# Designing a minibinder against a DUF2591 domain-containing protein

Our target is a DUF2591 domain-containing protein: MEHLHGAKAMTQMIEVKTAELIGPALDWAVAQIEGVKTIMMAPRKGEPKKPFALFGSLALSIGGEDQSSYAPSTCWHCGGPLIAAHRLSVIYSDETCDPCAWTDSTAPWHGSTPLIAACRAIIAAKLGEVVSVPAELA

Our starting binder: QSLFDFFGSEKELAKALADALKEIDDKGLDEEEEEKIAKAIAKALKKFNGYSGLKPEDISINRIRESEDDDHVLIIITFGTPGKRRIFFFELNQ

Folding the sequences together gives this model.
Amino acid sequence: MEHLHGAKAMTQMIEVKTAELIGPALDWAVAQIEGVKTIMMAPRKGEPKKPFALFGSLALSIGGEDQSSYAPSTCWHCGGPLIAAHRLSVIYSDETCDPCAWTDSTAPWHGSTPLIAACRAIIAAKLGEVVSVPAELA
Amino acid sequence: QSLFDFFGSEKELAKALADALKEIDDKGLDEEEEEKIAKAIAKALKKFNGYSGLKPEDISINRIRESEDDDHVLIIITFGTPGKRRIFFFELNQ
Repeated sequence: MEHLHGAKAMTQMIEVKTAELIGPALDWAVAQIEGVKTIMMAPRKGEPKKPFALFGSLALSIGGEDQSSYAPSTCWHCGGPLIAAHRLSVIYSDETCDPCAWTDSTAPWHGSTPLIAACRAIIAAKLGEVVSVPAELA
Repeated sequence: QSLFDFFGSEKELAKALADALKEIDDKGLDEEEEEKIAKAIAKALKKFNGYSGLKPEDISINRIRESEDDDHVLIIITFGTPGKRRIFFFELNQ
């Protein structure tokens, strides 16, 4: 797991069940699997520190909703390519069931959207049913 | 297309920003140096469609040093409107 250089003396980590990962915590976990460097920083003086994913010099807000965001669980530009990269199967069941996703190495994983299901399946395959995430993202 | 291809056009922007930072003497990275950096960034952005109208005051510079003995300085350059911000992160050795 990548060392968080930008964090002060301590970044508190908490354990979260993969089936319950959502939002920025889920997106952050995907970044770890994808080998994307992450940091906690304030983009402007006086702003609170927030998590960013780094692509070279480009910094994307983890879990954000704009064009400058890394949000594989909610943004198809970020998350769609992961389906092919991880060879995921993704299905919608009938209207009463959440979509689910899996790889050839996991059981199906559900989420309220196909991208959430896909991200959870990736995390389960690589990290298991419980993952450690920074407390401020949960 | 991979997420890397999605950000391909940002590579040219990042290179232009990095080149602009290399043109700046990093001695005394105080408030006046931040203005010089912002001016250099605005100049570098003139050639990019959509950013040619940015003035130095539209460009935010945040510099971070973990400690006085750390020879790494982090520079965060932010510009653009809310929702369409571009944020670039550079590491410099002193």

Every structure and every verdict on binding here is computed, and none is measured.

## Around the binder's third strand

We begin with E66D and R86H, a variant predicted to be sharply affinity-lowering. In the starting binder, loop residue Glu66 grazes target His5 and Lys8, while Arg86 on the third strand hydrogen-bonds to target Ser68. Both replacements have less reach, but the variant cannot be placed reliably, so the cause is unclear. The starting design remains our best so far, the incumbent.

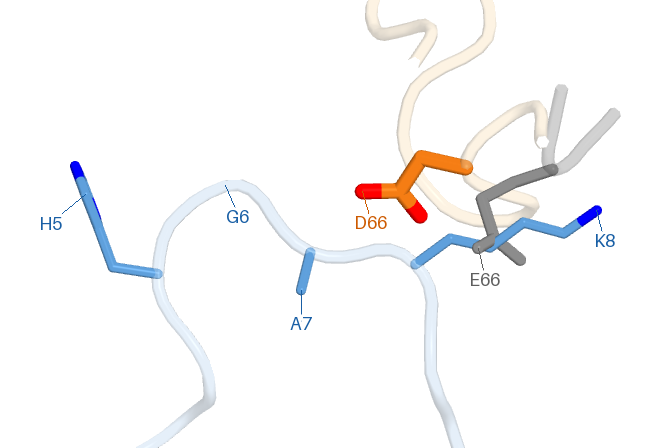
E66D near target His5 and Lys8, with the old side chain gray, the new one orange and target residues blue. Only one of the repeated predictions is pictured each time, with dashes for its possible hydrogen bonds; the text follows the consensus of the predictions, so the two can differ.

Next come E10Y and F88T, which our model estimates greatly diminish binding. The binder's Glu10 and Phe88 both rest against target Leu58, and Phe88 also meets target Ser57. A small, polar threonine may cover that surface poorly, though we have no dependable complex to check.

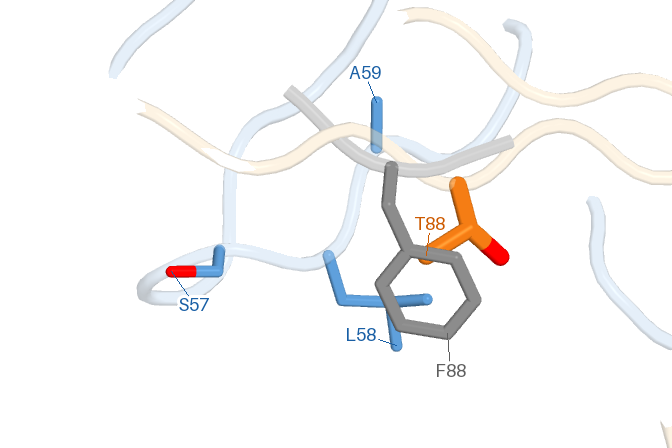
F88T beside target Ser57, Leu58 and Ala59.

Round three brings L3D and R85I, and according to the prediction, the binder holds the target about as well as before. Aspartate gives up Leu3's packing against target Phe55, Tyr70 and Cys78. Isoleucine keeps the backbone hydrogen bond to target Ser68, but removes both Arg85's salt bridge with target Glu47 and its positive charge near target Arg44. Relief of that repulsion may offset the losses. We keep neither change.

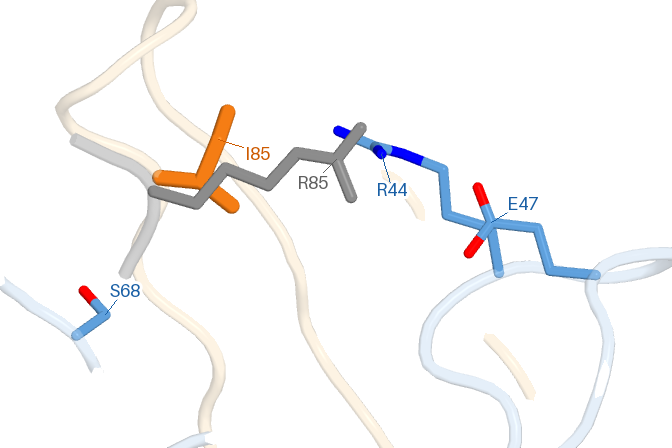
R85I with target Arg44, Glu47 and Ser68.

## Along the target's stretch from Ile39 to Lys45

For N62L with F88M, the computed call is binding much weaker than the incumbent's. Asn62, on the binder's first strand, hydrogen-bonds to the backbone of target Ala42 and lies against target Arg44 and Lys45. A leucine side chain cannot make that bond. But the binder also loses its Phe88 ring, and no trustworthy pose emerges to help us apportion blame.

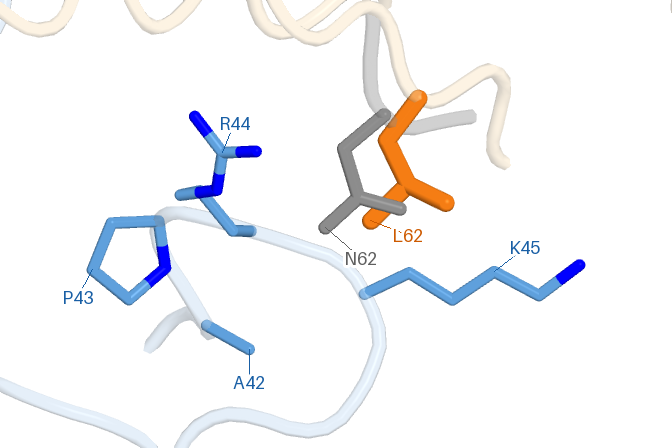
N62L beside the target loop from Ala42 to Lys45.

Versus the incumbent, the variant with E10N and N62H is predicted to be by far the weaker binder. Again, its placement is uncertain. Histidine can hydrogen-bond, but its ring may not fit where asparagine meets the target backbone. Shortening binder residue 10 could also cost contact with target Leu58.

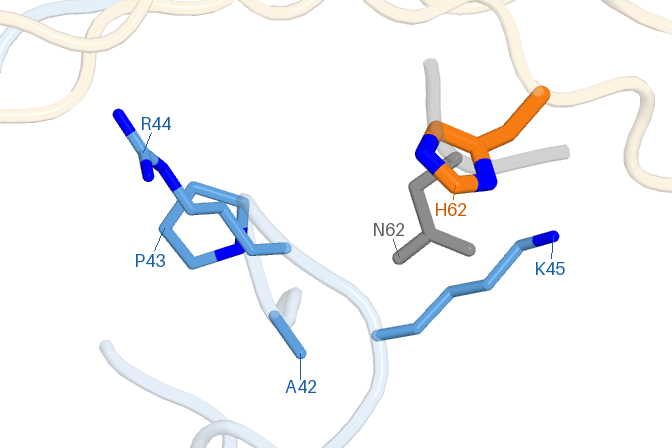
N62H, laid onto the earlier design's pose, with target Ala42 through Lys45.

Round six pairs E34R with I76M, and the computation marks it as strongly affinity-lowering. Glu34, on the binder's second helix, forms a salt bridge with target Lys45; arginine reverses the charge and finds no lasting partner. On the second strand, methionine still touches target Met41 and Pro43, as Ile76 does. Binder Asn62 also loses its bond to the target backbone, so the grip on this loop appears to loosen.

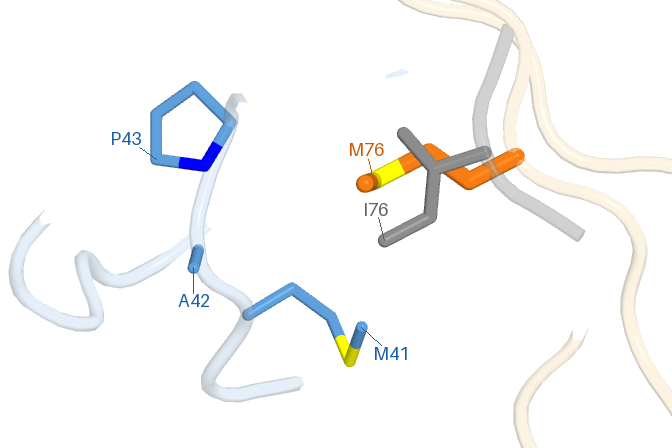
I76M against target Met41, Ala42 and Pro43.

Now take L74Y with F89A, which our model estimates boosts binding. Binder Leu74 has no consistent contact, whereas tyrosine reaches target Ile39. Shrinking binder Phe89 gives up target Ile39 and Met41, but preserves packing on target Leu54 and the backbone pairing with target Ser57.

The pose also shifts: binder Ile64 meets target Met41, binder Glu66 forms a salt bridge with target Lys37, and binder Thr78 leans on target Arg44. Moving bulk between strands plausibly lets the sheet settle differently. Both changes go into the new incumbent.

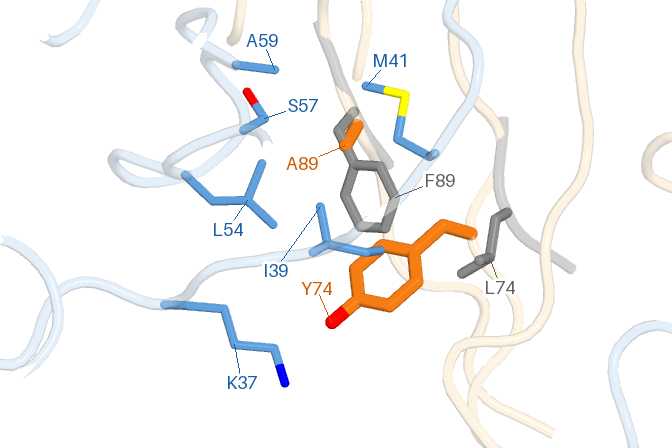
F89A and L74Y among target Lys37, Ile39, Met41, Leu54 and Ser57.

## The patches around target Phe55 and Pro43

According to the prediction, F7M with I61V leaves the binder about equally good at holding the target. Phe7, on the binder's first helix, touches target Phe55, Leu58 and Leu60, while methionine retains only Phe55. That suggests the ring's wider reach is dispensable. Binder residue 61 merely brushes target Lys45 either way, and the incumbent stays.

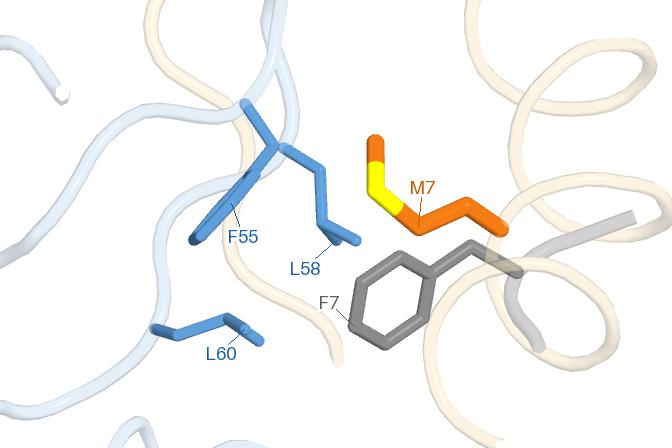
F7M facing target Phe55, Leu58 and Leu60.

For E68D with I87V, the computed call is essentially unchanged binding. Binder residue 68 sits in a loop without a regular partner in either form. Valine preserves Ile87's packing on target Pro43, Phe52 and Ala59, plus the backbone bond to Ala59. Both side chains are branched, hydrophobic and comfortable in strands, which probably explains the tolerance. Neither change is adopted.

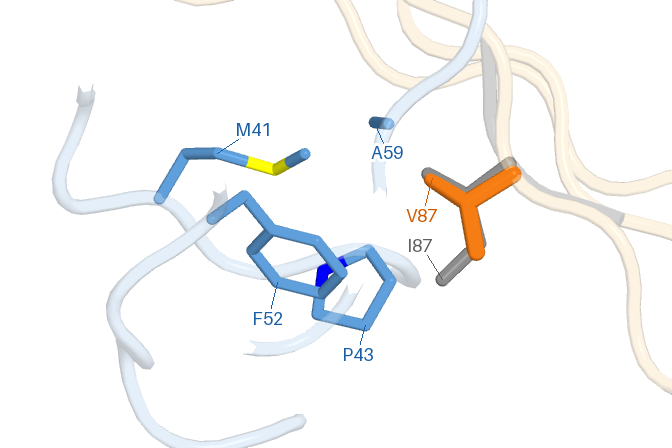
I87V with target Met41, Pro43, Phe52 and Ala59.

Against the incumbent, the I61M and I76M variant is expected to be a much weaker binder. Its Met61 still only skims target Lys45. Its Met76 adds target Phe52 to the existing contacts, but binder Ile87 loses target Pro43. Perhaps the longer side chain disturbs its neighbor's fit, so an extra contact need not be a gain.

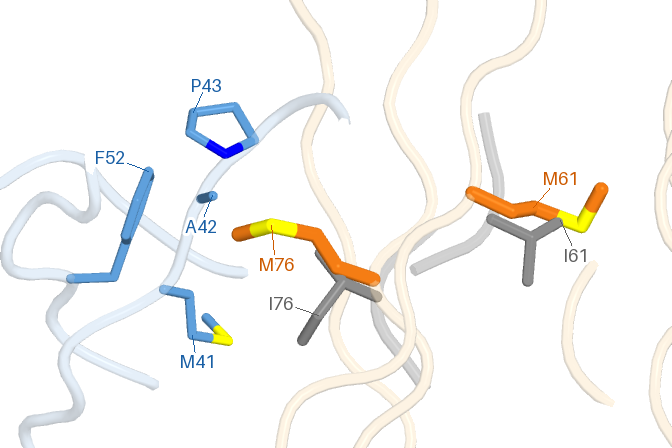
I76M and I61M, with target Met41, Ala42, Pro43 and Phe52.

Round eleven, F7I with S60F, is computed to be affinity-enhancing. Isoleucine keeps only target Phe55, yet the rest of the helix gains: binder Leu3 makes a backbone hydrogen bond with target His77, and binder Phe6 meets target Gln67 and Ser68.

At binder position 60, phenylalanine offers target Arg44 a broad aromatic face in place of a small serine, chemistry that generally suits arginine. Binder Arg85 also no longer sits near that like charge. We cannot split the credit, and both changes join the incumbent.

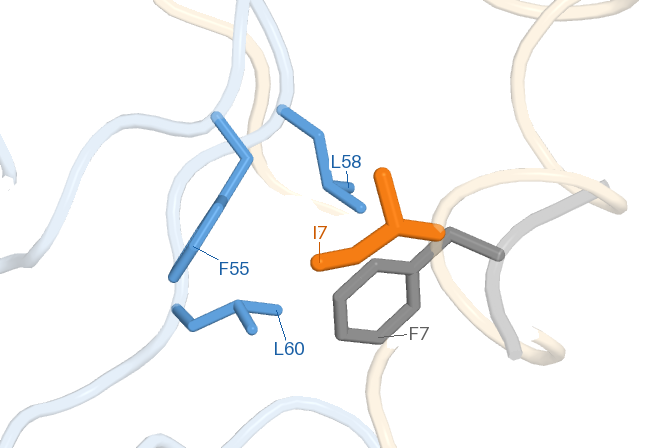
F7I beside target Phe55, Leu58 and Leu60.

## The binder's sheet over target Ile39 and Met41

Our model estimates that I64W with I76M diminishes binding. Where binder Ile64 touches only target Met41, tryptophan spans target Ile39 through Met41 and hydrogen-bonds to the Met40 backbone. Binder Met76 again reaches target Phe52. However, the salt bridge to target Lys37 disappears, and target Arg44 loses binder Thr78 while binder Arg85 comes close again. The added bulk may unsettle the surrounding contacts.

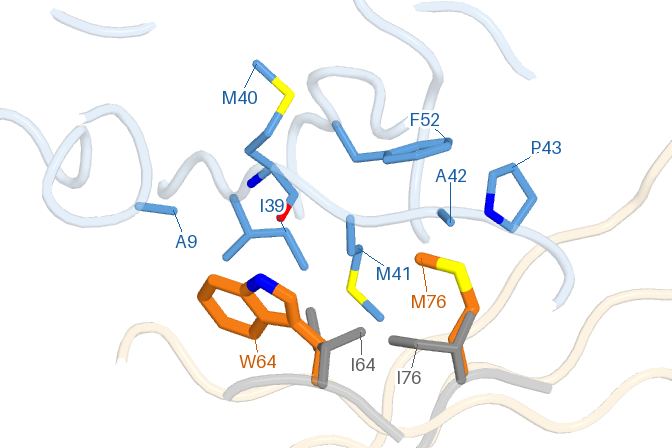
I64W and I76M with target Ile39 through Pro43, and Phe52.

According to the prediction, I64L with F90Y makes the binder no better or worse at holding on, or nearly so. Leucine trades target Met41 for Ile39, another hydrophobic partner. Tyrosine keeps Phe90's packing on target Ser57 and adds a hydrogen bond, which may merely replace one with water. The incumbent stands.

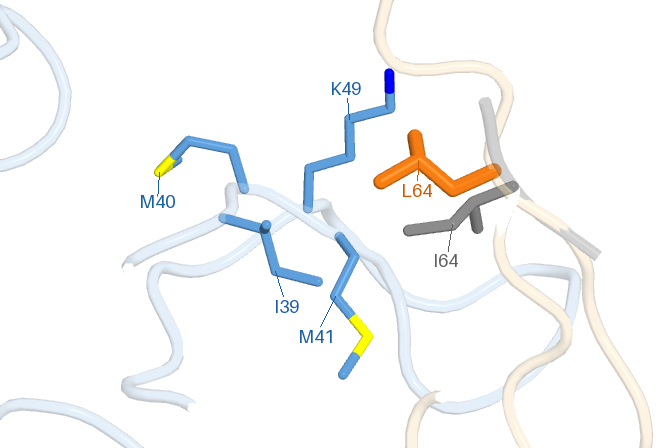
I64L near target Ile39, Met40 and Met41.

For I64L with I87V, the computed binding call is roughly level with the incumbent. Leucine again moves to target Ile39, and this time valine loses target Pro43. Binder Thr78 picks up that proline and binder Ala89 picks up target Met41, so neighbors may be compensating. We carry neither change forward.

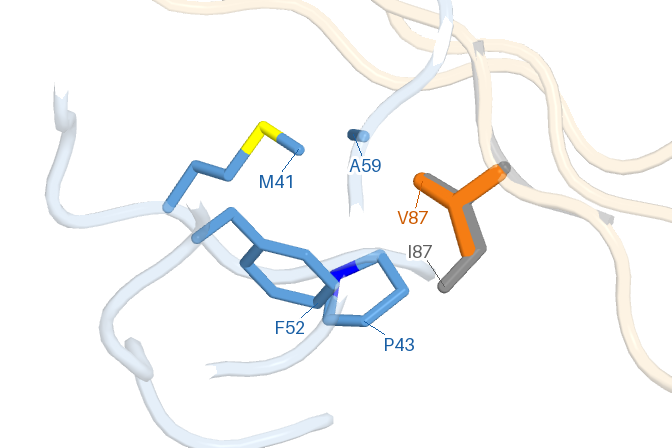
I87V among target Met41, Pro43, Phe52 and Ala59.

## From the sheet to the first helix

Versus the incumbent, Y74W with F88M is predicted to give the weaker binder. Tryptophan extends from target Ile39 to Lys37 and Leu54, and methionine keeps Phe88's partners. Farther away, though, binder Leu3 loses target Tyr70, Cys78 and the His77 bond, and binder Arg85 again approaches target Arg44. A local gain may come at the cost of the helix's seating.

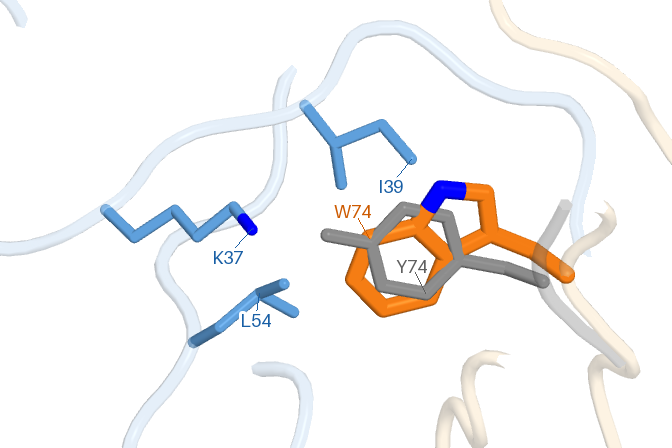
Y74W with target Lys37, Ile39 and Leu54.

The variant with I7V and E34Q is modelled as affinity-lowering. Valine keeps target Phe55 and adds Leu58, but the helix loses its bond to target His77 and its packing on target Gln67 and Ser68. Neutral glutamine, meanwhile, gives up the salt bridge with target Lys45. Either loss could account for the result.

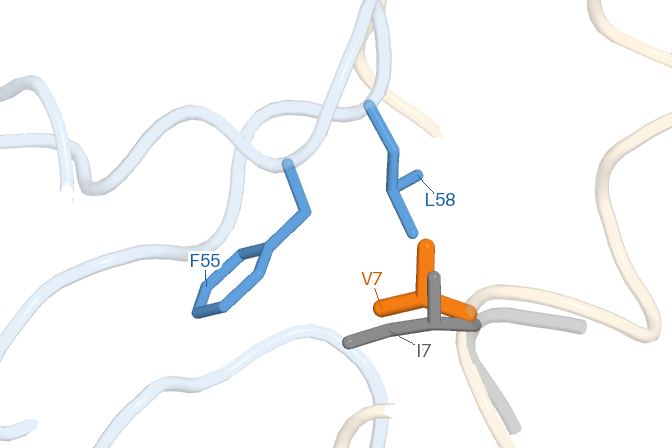
I7V against target Phe55 and Leu58.

With L3V and I76P, our model estimates that binding falls steeply. Valine only grazes the target, forfeiting Leu3's packing and backbone bond. Proline still touches target Met41 and Pro43, but it lacks a backbone amide hydrogen and may distort the binder's strand. The salt bridge to target Lys37 goes too, and we keep the incumbent.

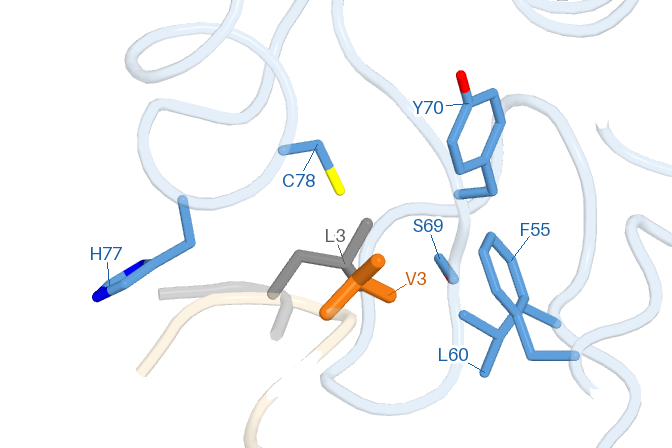
L3V near target Phe55, Leu60, Tyr70, His77 and Cys78.

## The interface as a whole

Our best predicted binder carries L74Y, F89A, F7I and S60F: QSLFDFIGSEKELAKALADALKEIDDKGLDEEEEEKIAKAIAKALKKFNGYSGLKPEDIFINRIRESEDDDHVYIIITFGTPGKRRIFAFELNQ

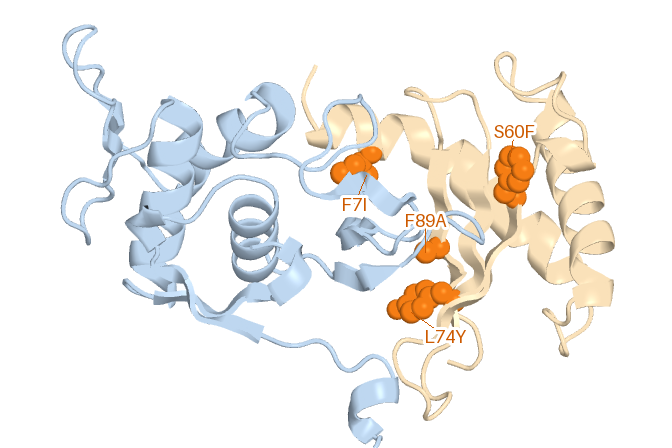
The final complex, with the target pale blue, the binder pale orange and side chains that differ from the start as orange spheres.

So what does this target want? The predictions favor a binder strand whose positions 87 and 89 pair with the backbone of target Ala59 and Ser57, with isoleucine or valine at 87 and phenylalanine at 88. They favor a small Ala89 together with an aromatic Tyr74 over target Ile39, and moderate hydrophobic side chains nearby: isoleucine at binder 76, and isoleucine or leucine at 64.

Around that core, they favor binder Ile7 on target Phe55 together with binder Phe60 on target Arg44, with the first helix seated against target His77. The preferred polar contacts are binder Asn62 to the target Ala42 backbone, and binder Glu34 and Glu66 to target Lys45 and Lys37, respectively.

The predictions discourage methionine or proline at binder 76, tryptophan at 64 or 74, and replacing Phe88 or those polar residues. Since every change comes paired with another, these preferences remain inferences. Across the rounds, the predictions favor side chains that fit their own site while leaving the rest of the interface in place.